# Fitting a helical minibinder to the sheet of ribosomal protein bS6

An exposed β-sheet poses a mixed chemical problem: a binder has to cover its aliphatic and aromatic side chains while accommodating the charged groups among them, which are costly to pull out of water. Here the sheet and an adjoining loop belong to small ribosomal subunit protein bS6 from an unclassified member of the Actinomycetota. None of the binders has been made or assayed, so every structure and every effect on binding is a prediction.

Target sequence: MNSYELVLILRTDVADEERTAVLERTKEIITGDKGAIVKIDEWGKRRLAYEIKDALDGVYYILYFEATVKTLDEVTRVLGITDNVLRFMPIRHERPFGALQPAAATASGAEQA

Starting minibinder, 89 residues: SSEYFSEEERAEMLEELLKDPKFKEFLKKLRELLRRGEEEKAGDLMMNEIKEFAEEYGESAGLILLIFEEIFLEIAEEVKREKEEEASQ

Computed backbone of the complex, before any changes:
Amino acid sequence: MNSYELVLILRTDVADEERTAVLERTKEIITGDKGAIVKIDEWGKRRLAYEIKDALDGVYYILYFEATVKTLDEVTRVLGITDNVLRFMPIRHERPFGALQPAAATASGAEQA
Amino acid sequence: SSEYFSEEERAEMLEELLKDPKFKEFLKKLRELLRRGEEEKAGDLMMNEIKEFAEEYGESAGLILLIFEEIFLEIAEEVKREKEEEASQ
Repeated sequence: MNSYELVLILRTDVADEERTAVLERTKEIITGDKGAIVKIDEWGKRRLAYEIKDALDGVYYILYFEATVKTLDEVTRVLGITDNVLRFMPIRHERPFGALQPAAATASGAEQA
Repeated sequence: SSEYFSEEERAEMLEELLKDPKFKEFLKKLRELLRRGEEEKAGDLMMNEIKEFAEEYGESAGLILLIFEEIFLEIAEEVKREKEEEASQ
């Protein structure tokens, strides 16, 4: 179980329902395999630093979640074939986001330095 | 502009990045690609570097993204002005 941050940039020129469908699909993949959504920051429509697939702006989301590597691979596969996705970028964090590991779990002592 | 990270947080992170030789090399590569008109490659470089810096520093990718996008736009505008001046010679 790993902690991930996912930067997700979607097309602005589709209906809100289509963007929501991408988010719900992503959440279903995560939660369907024992993952958990910690937080979703919706930054809204922003100008892109560079043109992507003829788009000059995008709708930005930052997802914070706990999932296995297998689950992340499936999210990556699905987002990679989704036309409404301009760009996505998963980042692994070494520390849990605080929701999945109570302080007593560190006493199980699996970690090295 | 960004409600998710303060101006102070962004300035502190940028100051730390400017001390990193890998960040200086990224800026050089980014400028070279933009001068060549290879904007898609420049964007891909930026996104890969955002990922690597966020992971190395243990920082939010959102924070790194905001900093890098501002830098990308500033360099792109600078390159555009330089090319326009050269073309008018």

Binder helix 3 runs past target Y50, R87, M89 and I91, while helix 4 meets target E5, W43, R46, A49 and Y60. The binder's N-terminal loop also reaches target W43. Each round mutates the baseline, meaning the best design so far, and all mutations are in the binder.

## The rim at target Y50 and E5

Round 1 makes E39→M in helix 3, and predicted binding is essentially unchanged. Methionine rests against target Y50 just as glutamate does, which suggests that this contact does not need a charge. The baseline stays.

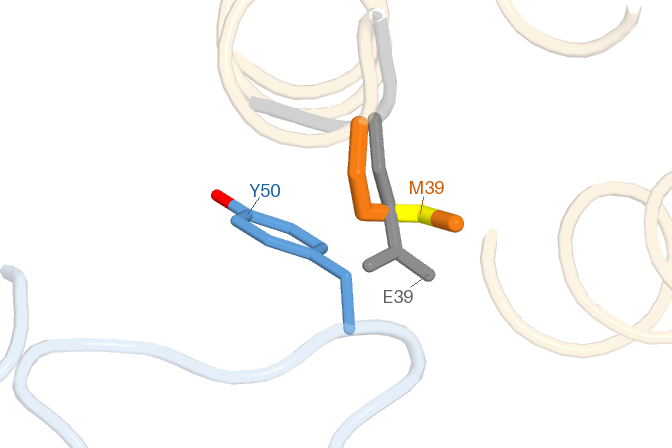
E39→M beside target Y50, with the old binder overlaid on the new pose, the old side chain gray, the new one orange and the target residue blue. Dashes in these pictures mark polar contacts in a single prediction; some don't hold up in repeat predictions, and the text doesn't count them.

Round 2 pairs E39→V with A61→R in helix 4, for a large predicted loss. In the baseline, binder A61 sits against target E5 and I91, and its backbone hydrogen-bonds to that glutamate. Arginine may be too bulky here, but the mutant cannot be placed reliably, so contacts offer no explanation. Neither mutation is kept.

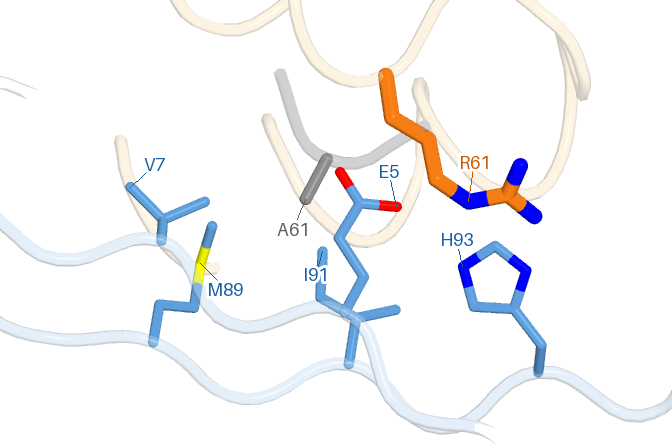
A61→R with target E5, V7, M89, I91 and H93.

In round 3, E59→A in the loop before helix 4 is computed to be favorable. The glutamate only grazes target E5 and H93, and alanine retains just a faint contact with the histidine. Removing a negative charge near target E5 plausibly relieves repulsion. This design becomes the baseline.

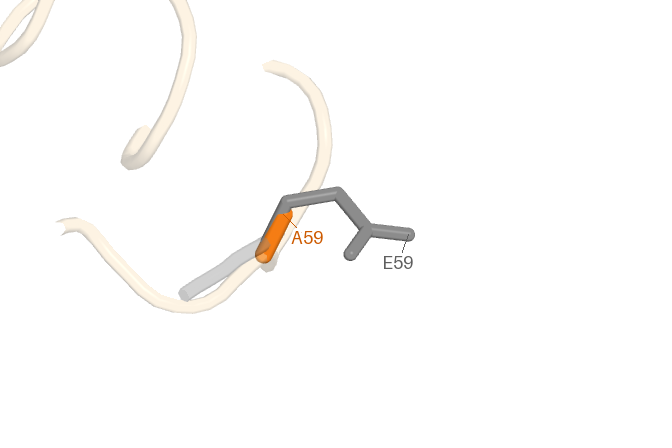
E59→A, with no target residue close enough to be drawn.

## The aromatic face and its flanking arginines

Round 4 introduces L65→W in helix 4, and predicted binding is much weaker. Leucine lies against target W43 and Y60. Tryptophan keeps the tyrosine contact but leaves target W43 for V7, I9 and M89. Reaching more hydrophobic residues evidently does not ensure a better fit, and the large ring may crowd the interface. Leucine stays.

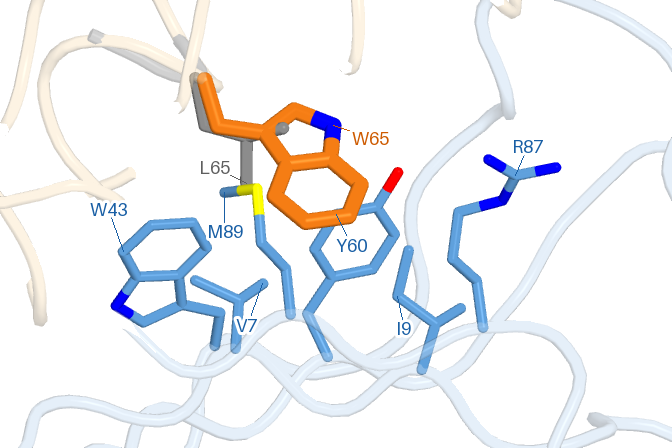
L65→W among target V7, I9, W43, Y60, R87 and M89.

Round 5 combines L66→T and F72→L in helix 4 and is predicted to weaken binding. Threonine still meets target W43, and leucine still meets target A49 and Y50, but binder E39 loses touch with that tyrosine. Both smaller side chains may cover the aromatic rings less well, though their effects cannot be separated. The pair is dropped.

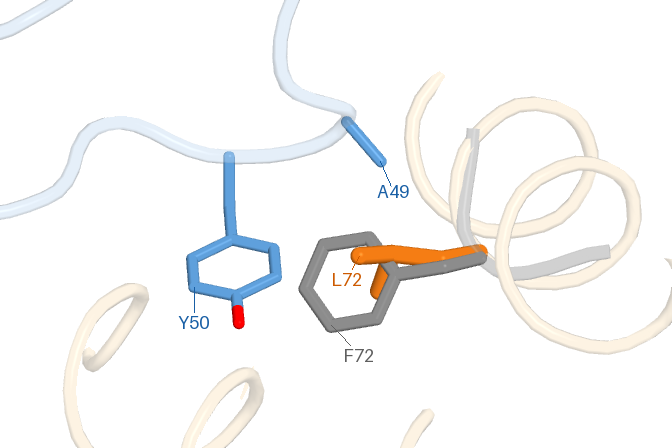
F72→L beside target A49 and Y50.

Round 6, D44→L in helix 3 with L66→R, is computed to be strongly unfavorable. Binder position 44 gives up its salt bridge to target R87. The new arginine touches target W43 but brings a positive charge close to target R46, and binder K51 loses its hydrogen bond to the backbone of target P90. Lost attraction and added repulsion could both contribute. The baseline stands.

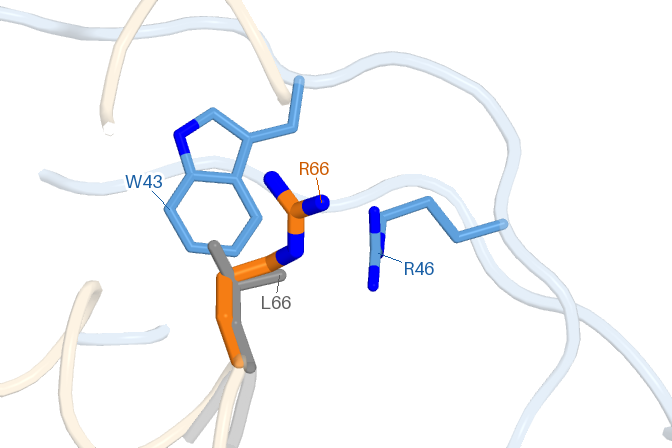
L66→R near target W43 and R46.

## The loop around target A49

Round 7 makes E39→V together with L73→V in helix 4, giving a predicted gain. The partners are unchanged, with binder V39 on target Y50 and binder V73 on target A49, so the contacts do not explain the improvement. Both mutations enter the baseline. Since valine is acceptable at position 39 here, A61→R looks the likelier cause of the loss in round 2.

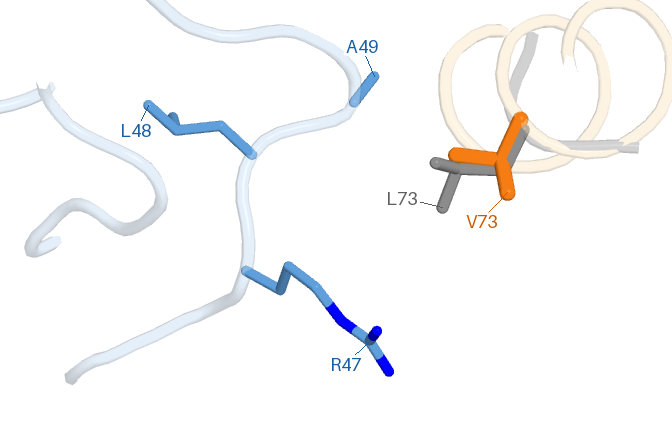
L73→V alongside target R47, L48 and A49.

In round 8, S1→A at the N-terminus and E69→A in helix 4 are predicted to weaken binding greatly. Binder S1 merely brushes target W43, whereas binder E69 forms a salt bridge with target R46 and a hydrogen bond with target Y60. Alanine at 69 can make neither and touches target L48 instead. The binder shifts, picking up target I52 and L56 while helix 3 sheds contacts with target Y50 and M89. The missing carboxylate is the probable cause, although it is not isolated. Both mutations are discarded.

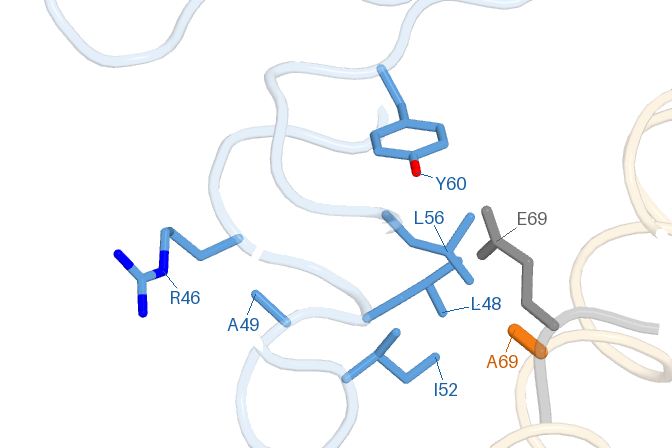
E69→A with target R46, L48, A49, I52, L56 and Y60.

## The strand carrying target W43

Round 9 tries L66→A alone, and predicted binding is weaker. Leucine leans on the indole of target W43, which alanine scarcely reaches. This suggests that position 66 needs enough hydrocarbon to cover the ring, and leucine is retained.

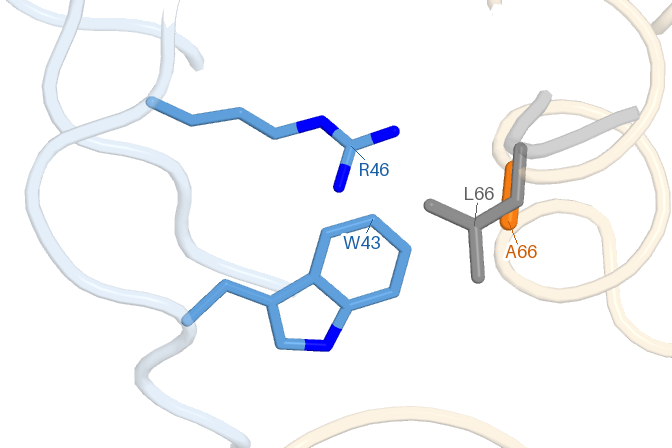
L66→A beside target W43 and R46.

Round 10 makes Y4→F in the N-terminal loop and is computed to be neutral. Phenylalanine loses the hydrogen bond to the backbone of target E42 but lies along target D41, E42 and W43. That bond appears dispensable, perhaps because water can replace it. The baseline keeps tyrosine.

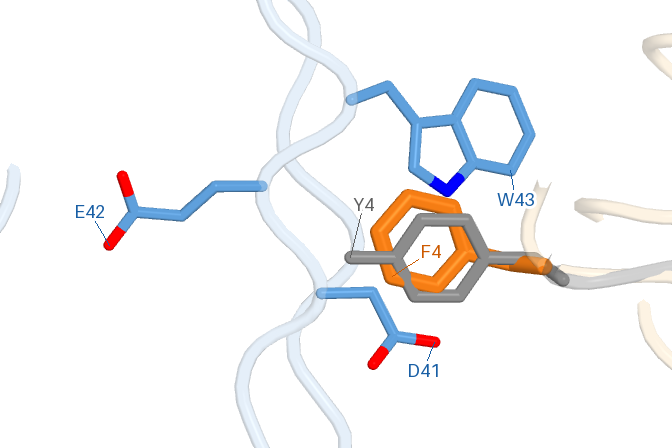
Y4→F against target D41, E42 and W43.

Round 11 joins E55→N in helix 3 with L66→R, for a predicted loss. Asparagine stays on target I91 but lacks the glutamate's hydrogen bond to the backbone of target R92. Arginine again approaches target R46, whose salt bridge with binder E69 disappears, as does the bond from binder K51 to target P90. Charge repulsion would fit both this round and round 6, though each includes another mutation. Neither change is carried forward.

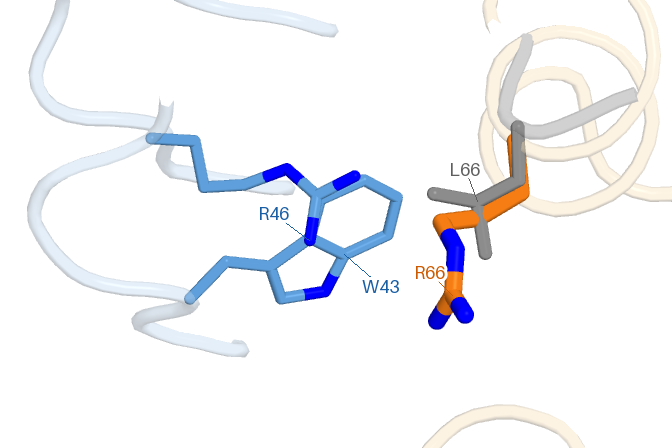
L66→R with target W43 and R46.

## The middle of the sheet and its borders

With L65→I and F72→Y in round 12, predicted binding is far weaker. Isoleucine touches target V7 in place of W43 and Y60, while tyrosine keeps the phenylalanine's partners. The salt bridge from binder D44 to target R87 breaks, and binder V39 and E69 lose packing against target Y50 and Y60, respectively. Taken with round 4, this hints that leucine's shape matters at 65, although the added hydroxyl at 72 may contribute. The baseline is unchanged.

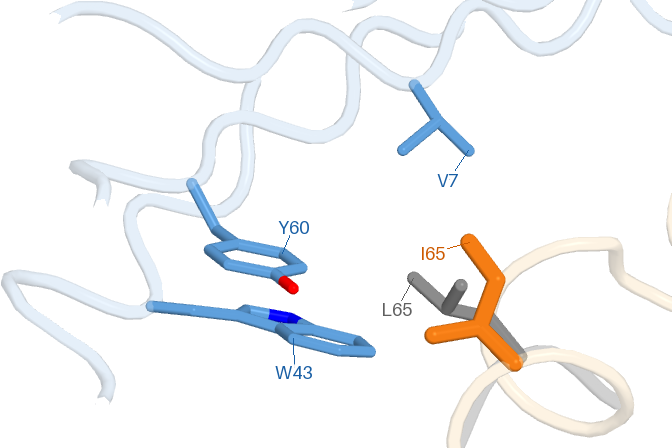
L65→I among target V7, W43 and Y60.

Round 13 places A54→L in helix 3 and is computed to be very unfavorable. Leucine makes real contact with target I91, which alanine only skims. However, binder K51 and E55 both come off that isoleucine, and the lysine's bond to target P90 is lost. The larger side chain seems to prop its neighbors away from the sheet, and alanine stays.

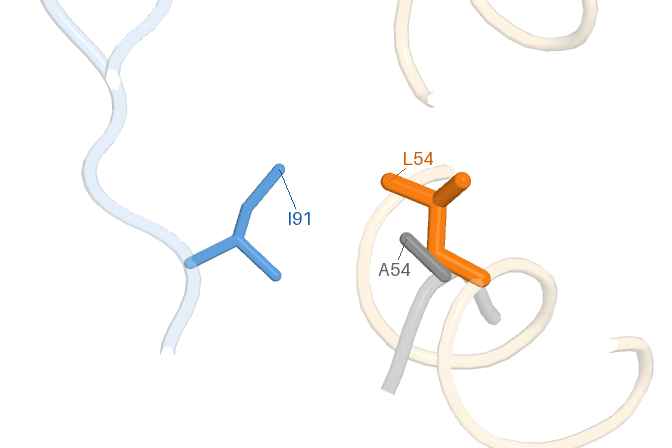
A54→L next to target I91.

Round 14 combines F5→W in the N-terminal loop with F72→R, producing a large predicted loss. Tryptophan keeps target W43 and adds P102. Arginine hydrogen-bonds to the backbone of target A49 but gives up target Y50. The binder moves, and its M46, A61 and V73 lose packing against target Y50, E5 and A49, respectively. Either mutation could drive the movement, and both are dropped.

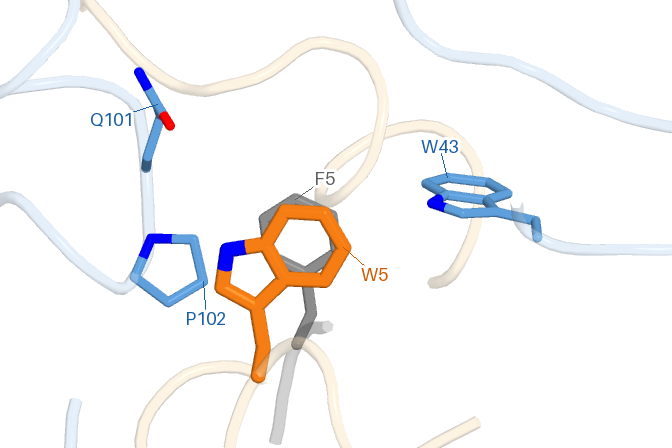
F5→W with target W43, Q101 and P102.

In round 15, M47→W and K51→A in helix 3 are predicted to strengthen binding greatly. Methionine touches target R87 and M89. Tryptophan keeps these, extends to target V7, I9 and Y50, and hydrogen-bonds to that tyrosine, which binder M46 no longer touches. Alanine at 51 retains target M89 but gives up I91 and the bond to P90. An indole suits a hydrophobic patch edged by a hydroxyl, and the smaller neighbor may help it settle, but the gain belongs to the pair. Both join the baseline.

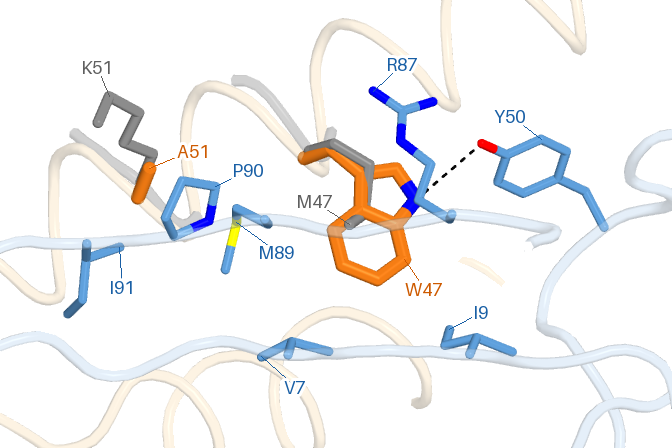
M47→W and K51→A with target V7, I9, Y50, R87, M89, P90 and I91.

Round 16 makes D44→E, leaving predicted binding about the same. Either carboxylate forms the salt bridge to target R87, so the extra length appears to matter little. Aspartate remains.

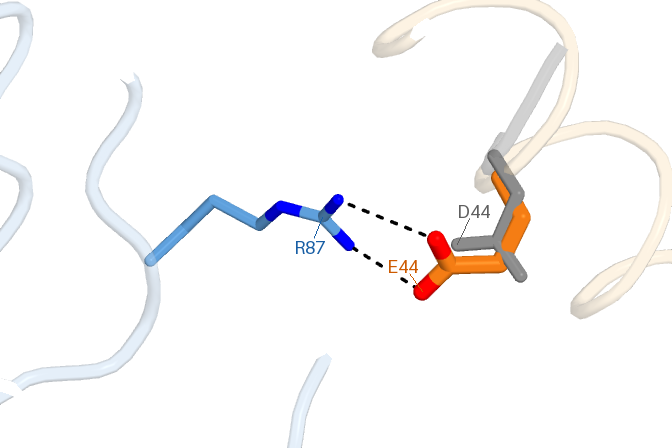
D44→E beside target R87.

## The whole interface

The best design is the one from round 15, carrying E39→V, M47→W, K51→A, E59→A and L73→V. Its interface is modelled with confidence, and its predicted binding is much stronger than that of the starting design.

Final sequence: SSEYFSEEERAEMLEELLKDPKFKEFLKKLRELLRRGEVEKAGDLMWNEIAEFAEEYGASAGLILLIFEEIFVEIAEEVKREKEEEASQ

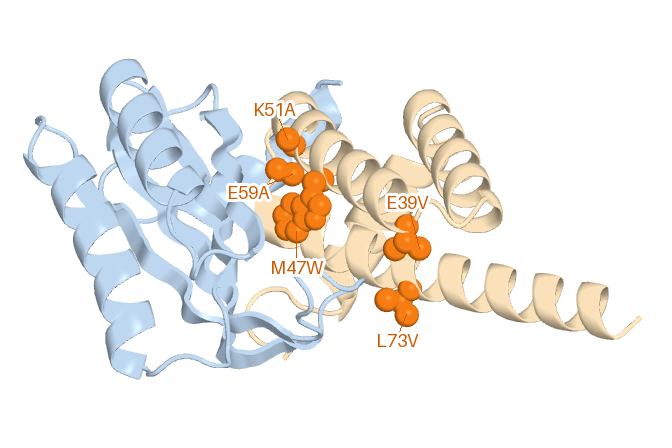
The final complex, with the target pale blue, the binder pale orange and the side chains that differ from the start shown as orange spheres.

The predictions favor a hydrophobic center of closely matched shapes. Binder W47, accompanied by alanine at 51, spans target V7, I9, Y50 and M89. Leucines at binder 65 and 66 cover target W43, with an aromatic ring at binder 4 alongside, while binder F72, V39 and V73 cover the loop at target A49 and Y50.

Around that center, the favored designs keep complementary polar groups: an acid at binder 44 for target R87, glutamate at binder 69 for target Y60, and hydrogen bonds from binder residues 60–62 to target E5. The predictions argue against an acid at binder 59, extra bulk at 54, tryptophan at 65 and alanine at 66. With less certainty, because the evidence comes from paired mutations, they also disfavor isoleucine at 65, arginine at 61 and a positive charge at 66 beside target R46.